The starting design is an antibody Fv modelled against the addiction module toxin RelE from an unclassified Acidobacteriota bacterium.

Target sequence: MIIITEERLIEYTKQHPDAASSLLRWGALVRAAKWRNVADTRRTFSHADPVGQCTIFNIKGNDYRLITGIDYGLQTVSLKHFLTHSEYNRGGWKKNC

Starting design: VH: QVQLQESGPGLVAPSQSLSITCTVSGFSDTWSLDNWVRQPPGKGLEWLGMIIFVDFKFYNSALKSRLSISKDNSKSQVFLKMNSLHTDDTARYYCARLDASGNEYWGQGTTLTVSS VL: DIVLTQSPASLSASVGETVTITCRASGNVGNFFAWYQQKQGKSPQLLVYSTNKLADGVPSRFSGSGSGTQYSLKINSLQPEDFGSYYCQHDENNEETFGGGTKLEIK

Here is the predicted structure of the unmutated complex.
């Protein structure tokens, strides 16, 4: 998969330095993957959660949520939000999904 | 083909400083995690520290005050510095890289002996 | 800091046997849990990443499992080339801590 706006991983790492290795390893697994559908995504990340047009990943256990858009036809993953557990539970991110 | 090679002084006196260079041949990438790991003779692996992306640096908490890791992407090199050497710093020192595609590479290691 | 307690420290087994090496973490670790093989005089080599995924070229007789604080490496039908040292490792909280290692010897 191709990560569009991949520079946002560095921005997210600046915001939450404790997630640095988790974000890098997430990116590496995504770039190595060739997902055709959500079932393939869940084979790579078993807790991946499709919500509307978004797919949500857990980063650094349950500490963070990475909100993405996946285009299976174009083989792209766009980065939308990187949220703490509490920010995620407020639900404001759903308006962009 | 990605290859990693460590180069260092081999023999150093106690209280001196260590500098080891890891040269990465092949494609250079800012989307990497670069590790330093050592292994004392007959003992297990000990993680020293890492540099993630360009300059996010993390160290083994027991050694943090003596360690410095840096990277020069224009030269495809990763550097380890360690101050105030002790004889128990005698070990084989490895660099390792996790690249943007999830491939992992290890150097062959370089031996450091700390002795008077 | 997460501490990995690996057991056993050494293990003797015969070719064709099945062995299991375990690793206990002092706290929950994420999915980025790995196993390495090191043959005498060689650099460590990745066997298993992301808990249960085999690295390229690793035979299917190797398998990893675990979650939370308990992780295992299983080697079915031991071959002569499998003897050496094994290390568990996690990448959590920007640390890449190794277990103490398990030396697997021929009986």
């Amino acid at each position: 998969m191709i990560i569009i706006t991949e520079e946002r991983l560095i921005e997210y790492t600046k915001q939450h330095p404790d997630a640095a290795s988790s974000l890098l390893r997430w990116g590496a697994l995504v770039r190595a993957a060739k997902w055709r559908n959500v079932a393939d995504t869940r084979r790579t990340f078993s807790h991946a959660d499709p919500v509307g047009q978004c797919t949500i990943f857990n980063i650094k256990g349950n500490d963070y949520r990475l909100i993405t858009g996946i285009d299976y036809g174009l083989q792209t993953v766009s980065l939308k939000h990187f949220l703490t557990h509490s920010e995620y539970n407020r639900g404001g991110w759903k308006k962009n999904c | 083909q990605v290859q990693l090679q460590e180069s260092g002084p081999g023999l150093v006196a106690p209280s001196q400083s260590l500098s080891i260079t890891c040269t990465v041949s092949g494609f250079s990438d800012t989307w990497s995690l670069d590790n330093w790991v050592r292994q004392p003779p007959g003992k297990g692996l000990e993680w020293l520290g890492m540099i993630i992306f360009v300059d996010f640096k993390f160290y083994n908490s027991a050694l943090k005050s003596r360690l410095s890791i840096s990277k020069d992407n224009s030269k495809s090199q990763v550097f380890l510095k360690m101050n105030s050497l002790h004889t128990d710093d005698t070990a084989r020192y490895y660099c390792a890289r996790l690249d943007a595609s999830g491939n992992e590479y290890w150097g062959q290691g370089t031996t450091l002996t700390v002795s008077s | 800091d997460i501490v990995l307690t690996q057991s056993p420290a050494s293990l003797s087994a015969s070719v064709g046997e099945t062995v299991t090496i375990t690793c206990r973490a002092s706290g929950n670790v994420g999915n980025f849990f790995a196993w390495y093989q090191q043959k005498q005089g060689k650099s460590p080599q990745l066997l298993v990443y992301s808990t249960n995924k085999l690295a390229d070229g690793v035979p299917s007789r190797f398998s990893g499992s675990g979650s939370g604080t308990q992780y295992s490496l299983k080697i079915n039908s031991l071959q002569p080339e499998d003897f050496g040292s094994y290390y568990c490792q996690h990448d959590e909280n920007n640390e890449e801590t190794f277990g103490g290692g398990t030396k697997l010897e021929i009986k």

All structures and outcomes here are model predictions, untested by experiment. Binder residues carry H: (heavy chain) or L: (light chain) and are numbered sequentially along each chain; target residues have no prefix.

The Fv lies across a mostly helical face. H:W31, H:F53 and H:F56 cover the stretch from E6 to K14, while H:L33, H:I52 and H:L98 gather around L24. The light chain supplies the polar contacts: L:D91 and L:E96 form salt bridges with R25, and L:N94 hydrogen-bonds around S21. This design is the current lead until a candidate improves on it.

What does H:F53I/H:S101Y/L:E92L do? The candidate is a much poorer predicted binder, with no reliable pose. H:F53 in CDR-H2 rests against I10, T13 and L24, whereas the other two positions only graze the target. Isoleucine may not span the patch the ring covers, though any of the substitutions could be responsible.

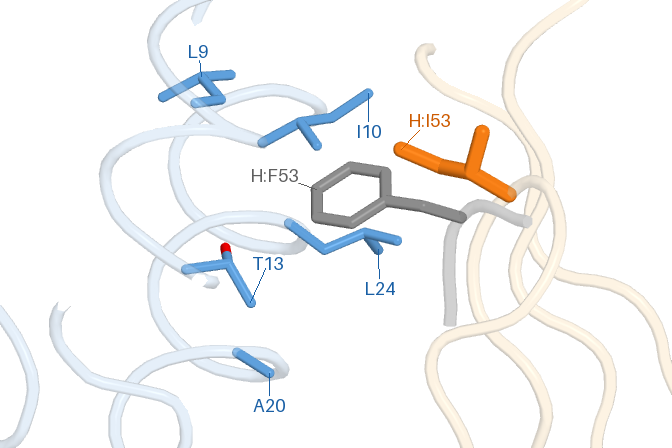
H:F53I is laid onto the earlier pose near I10, T13 and L24, with the old side chain gray, the new one orange and target residues blue. In every panel, a dashed line is a polar contact in that particular model; the text counts only contacts that most of the models share.

How does L:K53I, in CDR-L2, fare? It is computed to be favorable and becomes the current lead. The lysine hydrogen-bonds to the R43 backbone, while isoleucine makes no lasting contact. The contacts do not explain the gain, but that bond appears dispensable.

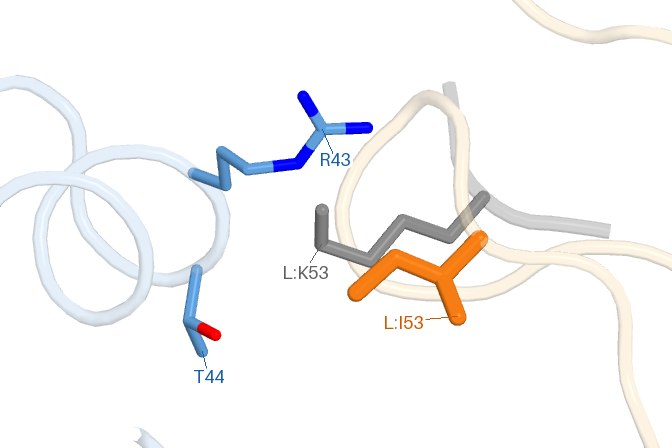
L:K53I is shown beside R43 and T44.

What follows from H:S101R/H:G102A in CDR-H3? The result is a better predicted binder, and both substitutions are kept. Residues that only brushed the helix now pack against it, H:R101 on R31 and H:A102 on A28, although L:N94 stops packing on D18. A longer side chain and an added methyl group plausibly fill space, but their shares cannot be separated.

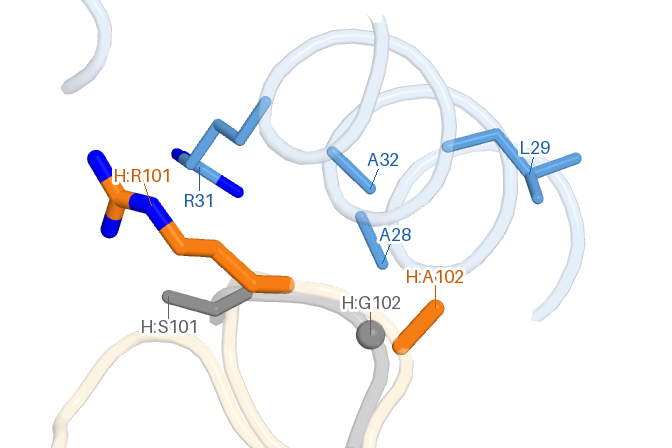
H:S101R/H:G102A is shown with A28, L29, R31 and A32.

How does H:F56I/L:G30E/L:D91Y compare with the current lead? It is computed to be strongly unfavorable. H:I56 contacts P17 and A20, where phenylalanine lay on T13 and K14. L:Y91 still packs on R25 but gives up the salt bridge and the hydrogen bond to S21. L:E30 gains a hydrogen bond to target histidine H47, apparently too little compensation.

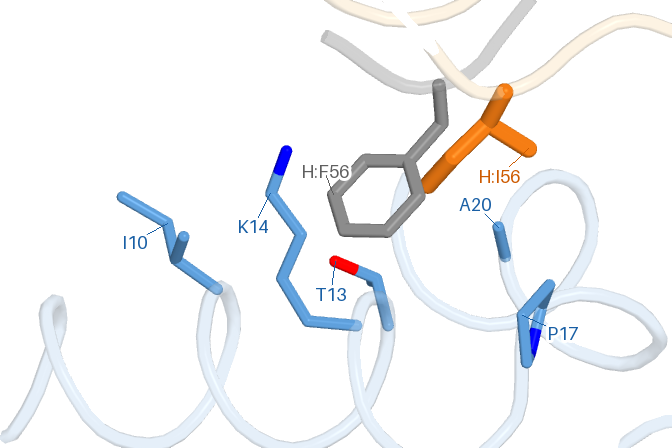
H:F56I is shown among I10, T13, K14, P17 and A20.

What about H:I52M/H:F53Y in CDR-H2? This is a far poorer predicted binder. Methionine keeps the contacts with A20, S21 and L24, but tyrosine loses T13, and neighboring contacts rearrange. The added hydroxyl may fit badly in this largely nonpolar patch, though the methionine could also contribute.

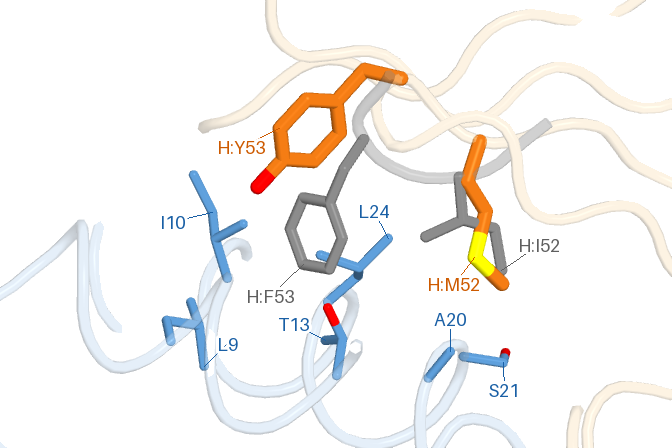
H:I52M/H:F53Y is shown facing I10, T13, A20, S21 and L24.

Where does H:F56Y/H:A102I/L:N94M leave the design? The combination is computed to be highly unfavorable, and no convincing complex emerges. In the current lead, H:F56 lies on T13 and K14, H:A102 on A28, and L:N94 hydrogen-bonds to P17 and S21. Methionine cannot reproduce an amide's bonding, and isoleucine may crowd A28.

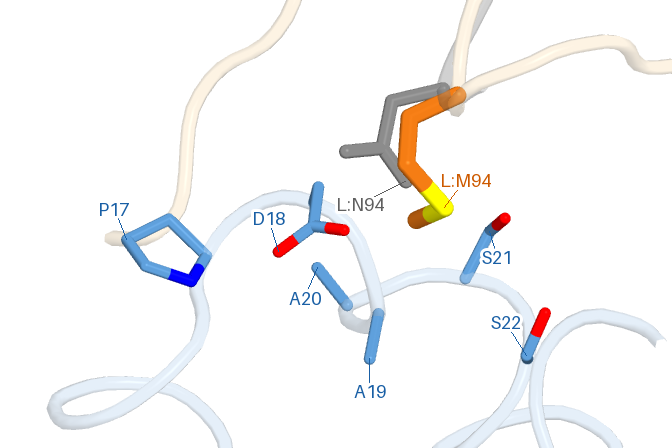
L:N94M is overlaid on the earlier pose beside P17 through S22.

What is the effect of H:A100S in CDR-H3? It gives a poorer predicted binder. Both residues pack on R31 and bond to it through their backbone, so the hydroxyl gains no partner. Elsewhere, H:F53 loses I10 and H:L98 loses L24. Sheltering an unpaired polar group may be the cost.

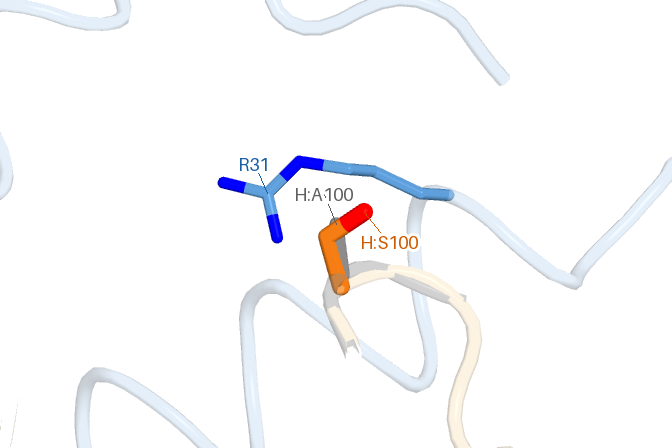
H:A100S is shown next to R31.

How does H:I52V/H:R101M/L:S50I turn out? The set is computed to be favorable and carries forward as the current lead. L:I50 packs on L29, which serine hardly reached, and H:A102 now meets L29 too. Valine keeps A20 and L24, while H:L33 and H:M50 take over its contact with S21. Methionine still packs on R31, without placing like charges together. Any of these could help, evidently outweighing the lost H:L98 contact with L24 and L:N93 hydrogen bond to K60.

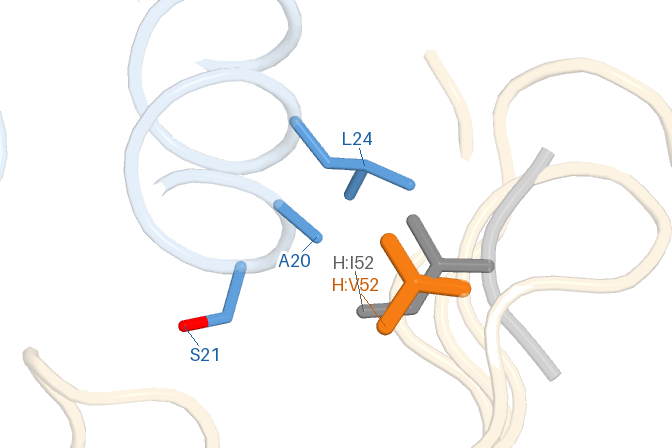
H:I52V is shown with A20, S21 and L24.

What happens with H:A100Y/H:A102I/L:N94K? The candidate is a much poorer predicted binder and cannot be placed with confidence. The alanines sit against R31, A28 and L29, where bulky replacements may not fit. Lysine is also an unlikely stand-in for L:N94, whose hydrogen bonds now reach the backbone of P17, D18, A20 and S21.

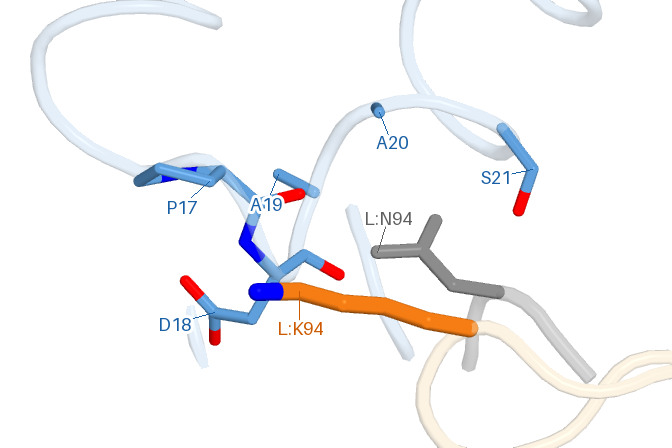
L:N94K is superimposed on the earlier pose near P17 through S21.

What does H:L33M/H:F58G/H:L98A bring? It is computed to be very unfavorable, leaving the pose uncertain. The original side chains pack on S21 and L24, on A20, and on R25, respectively. Removing a ring and trimming a leucine probably hollows out the center of the interface.

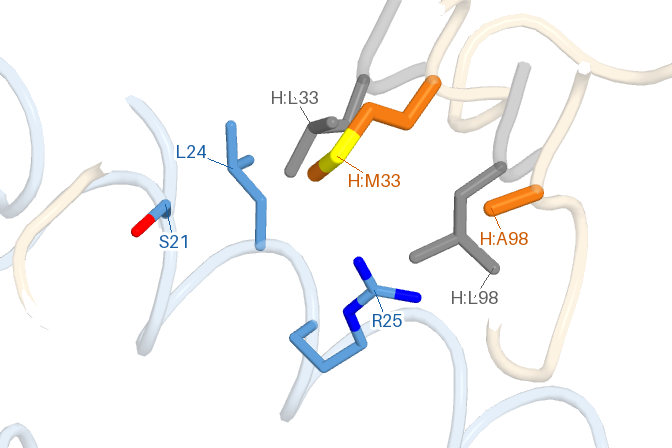
H:L33M/H:L98A is shown with S21, L24 and R25.

How does H:S32T/L:E92L/L:E96Q perform? It is a poorer predicted binder. Threonine, like serine, only skims L24. In CDR-L3, L:E92 by now hydrogen-bonds with S22 and the backbone of K60 and G61, and leucine holds none of these. Glutamine loses the salt bridge to R25. These polar losses are the likely cause.

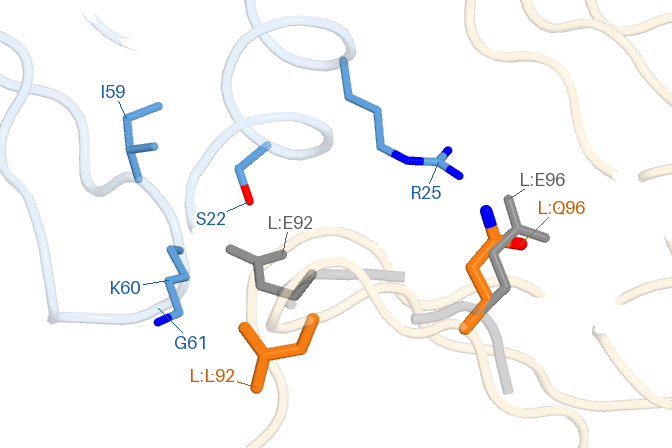
L:E92L/L:E96Q is shown with S22, R25, I59, K60 and G61.

What comes of H:W31K/L:N94Y? The pair is computed to be strongly unfavorable, with no trustworthy pose. H:W31 in CDR-H1 spreads over E6, I10 and R31, a surface that slender lysine probably cannot cover. Tyrosine may also be too large for the asparagine's place against the backbone.

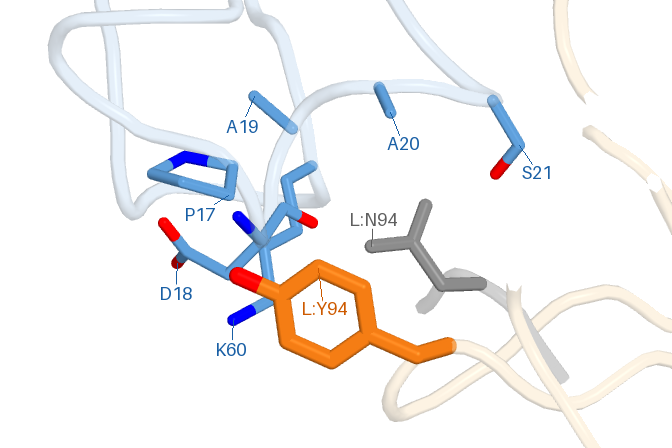
L:N94Y is laid onto the earlier pose near P17 through S21 and K60.

And H:W31D/H:L98I? This is a far poorer predicted binder, for which the model finds no dependable placement. Aspartate removes the broad ring and would put negative charge near E6. Isoleucine branches closer to the backbone than leucine, which may disturb packing on R25.

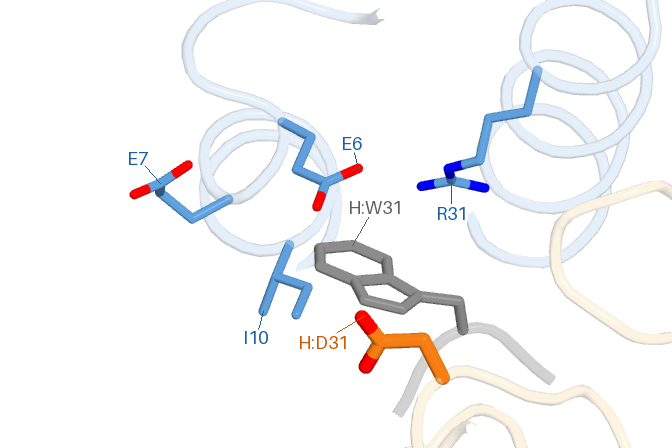
H:W31D is overlaid on the earlier pose beside E6, E7, I10 and R31.

What does H:M50D/L:Q89G change? It is computed to be markedly unfavorable. H:M50 packs on S21 and L:Q89 grazes R25, but neither replacement keeps a contact. H:F53 also loses I10, L:F32 loses F45, and L:N94 loses its bond to P17. A poorly solvated charge or a new cavity might unsettle the surrounding loops.

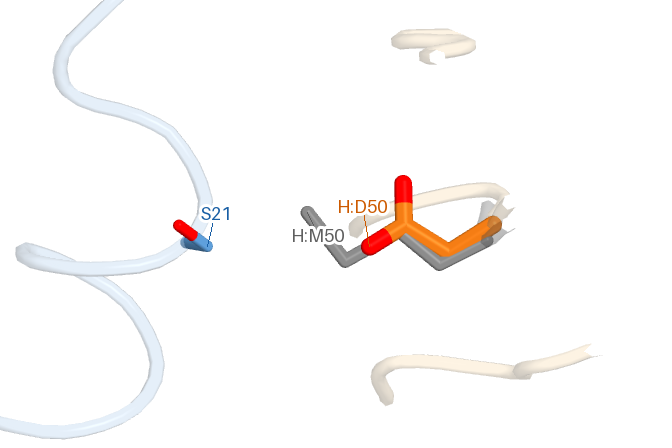
H:M50D is shown next to S21.

How does L:D91Y/L:N94Y, in CDR-L3, fare? The outcome is a much poorer predicted binder with no settled pose. Both original residues hydrogen-bond to S21, and L:D91 also pairs with R25. Large, uncharged rings probably cannot preserve this close polar network.

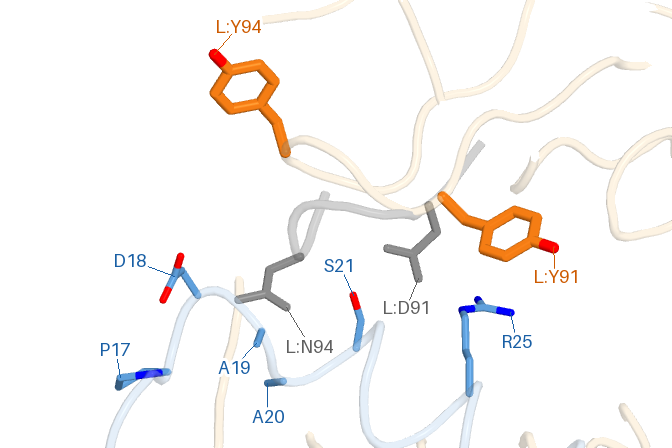
L:D91Y/L:N94Y is superimposed on the earlier pose near P17 through S21 and R25.

The best design overall carries H:I52V/H:S101M/H:G102A/L:S50I/L:K53I. It is a far better predicted binder than the start, and its interface is modelled with confidence.

Final design: VH: QVQLQESGPGLVAPSQSLSITCTVSGFSDTWSLDNWVRQPPGKGLEWLGMIVFVDFKFYNSALKSRLSISKDNSKSQVFLKMNSLHTDDTARYYCARLDAMANEYWGQGTTLTVSS VL: DIVLTQSPASLSASVGETVTITCRASGNVGNFFAWYQQKQGKSPQLLVYITNILADGVPSRFSGSGSGTQYSLKINSLQPEDFGSYYCQHDENNEETFGGGTKLEIK

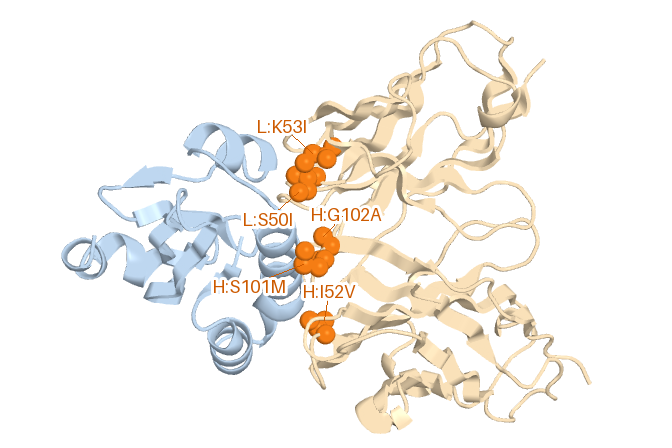
The final complex is shown with the target pale blue, the binder pale orange and side chains that differ from the start as orange spheres.

The predictions favor a nonpolar heavy-chain surface beside a polar CDR-L3. Aromatic H:W31, H:F53 and H:F56 cover the helix around I10 and T13, while H:L33, H:M50, H:V52, H:F58 and H:L98 pack from A20 to R25. Near A28, L29 and R31, the preferred arrangement is alanine at H:100 and H:102, with longer hydrophobic side chains at H:101 and L:50. R25 is best met by acidic L:D91 and L:E96, the backbone from P17 to S21 by the amide of L:N94, and the K60 loop by L:E92. L:53 does better as isoleucine than lysine, despite making no steady contact.

The predictions disfavor stripping those rings, neutralizing the acids, replacing L:N94, enlarging the alanines or putting charge at H:50. Most of these lessons are inferred from combined substitutions; only L:K53I and H:A100S are judged alone.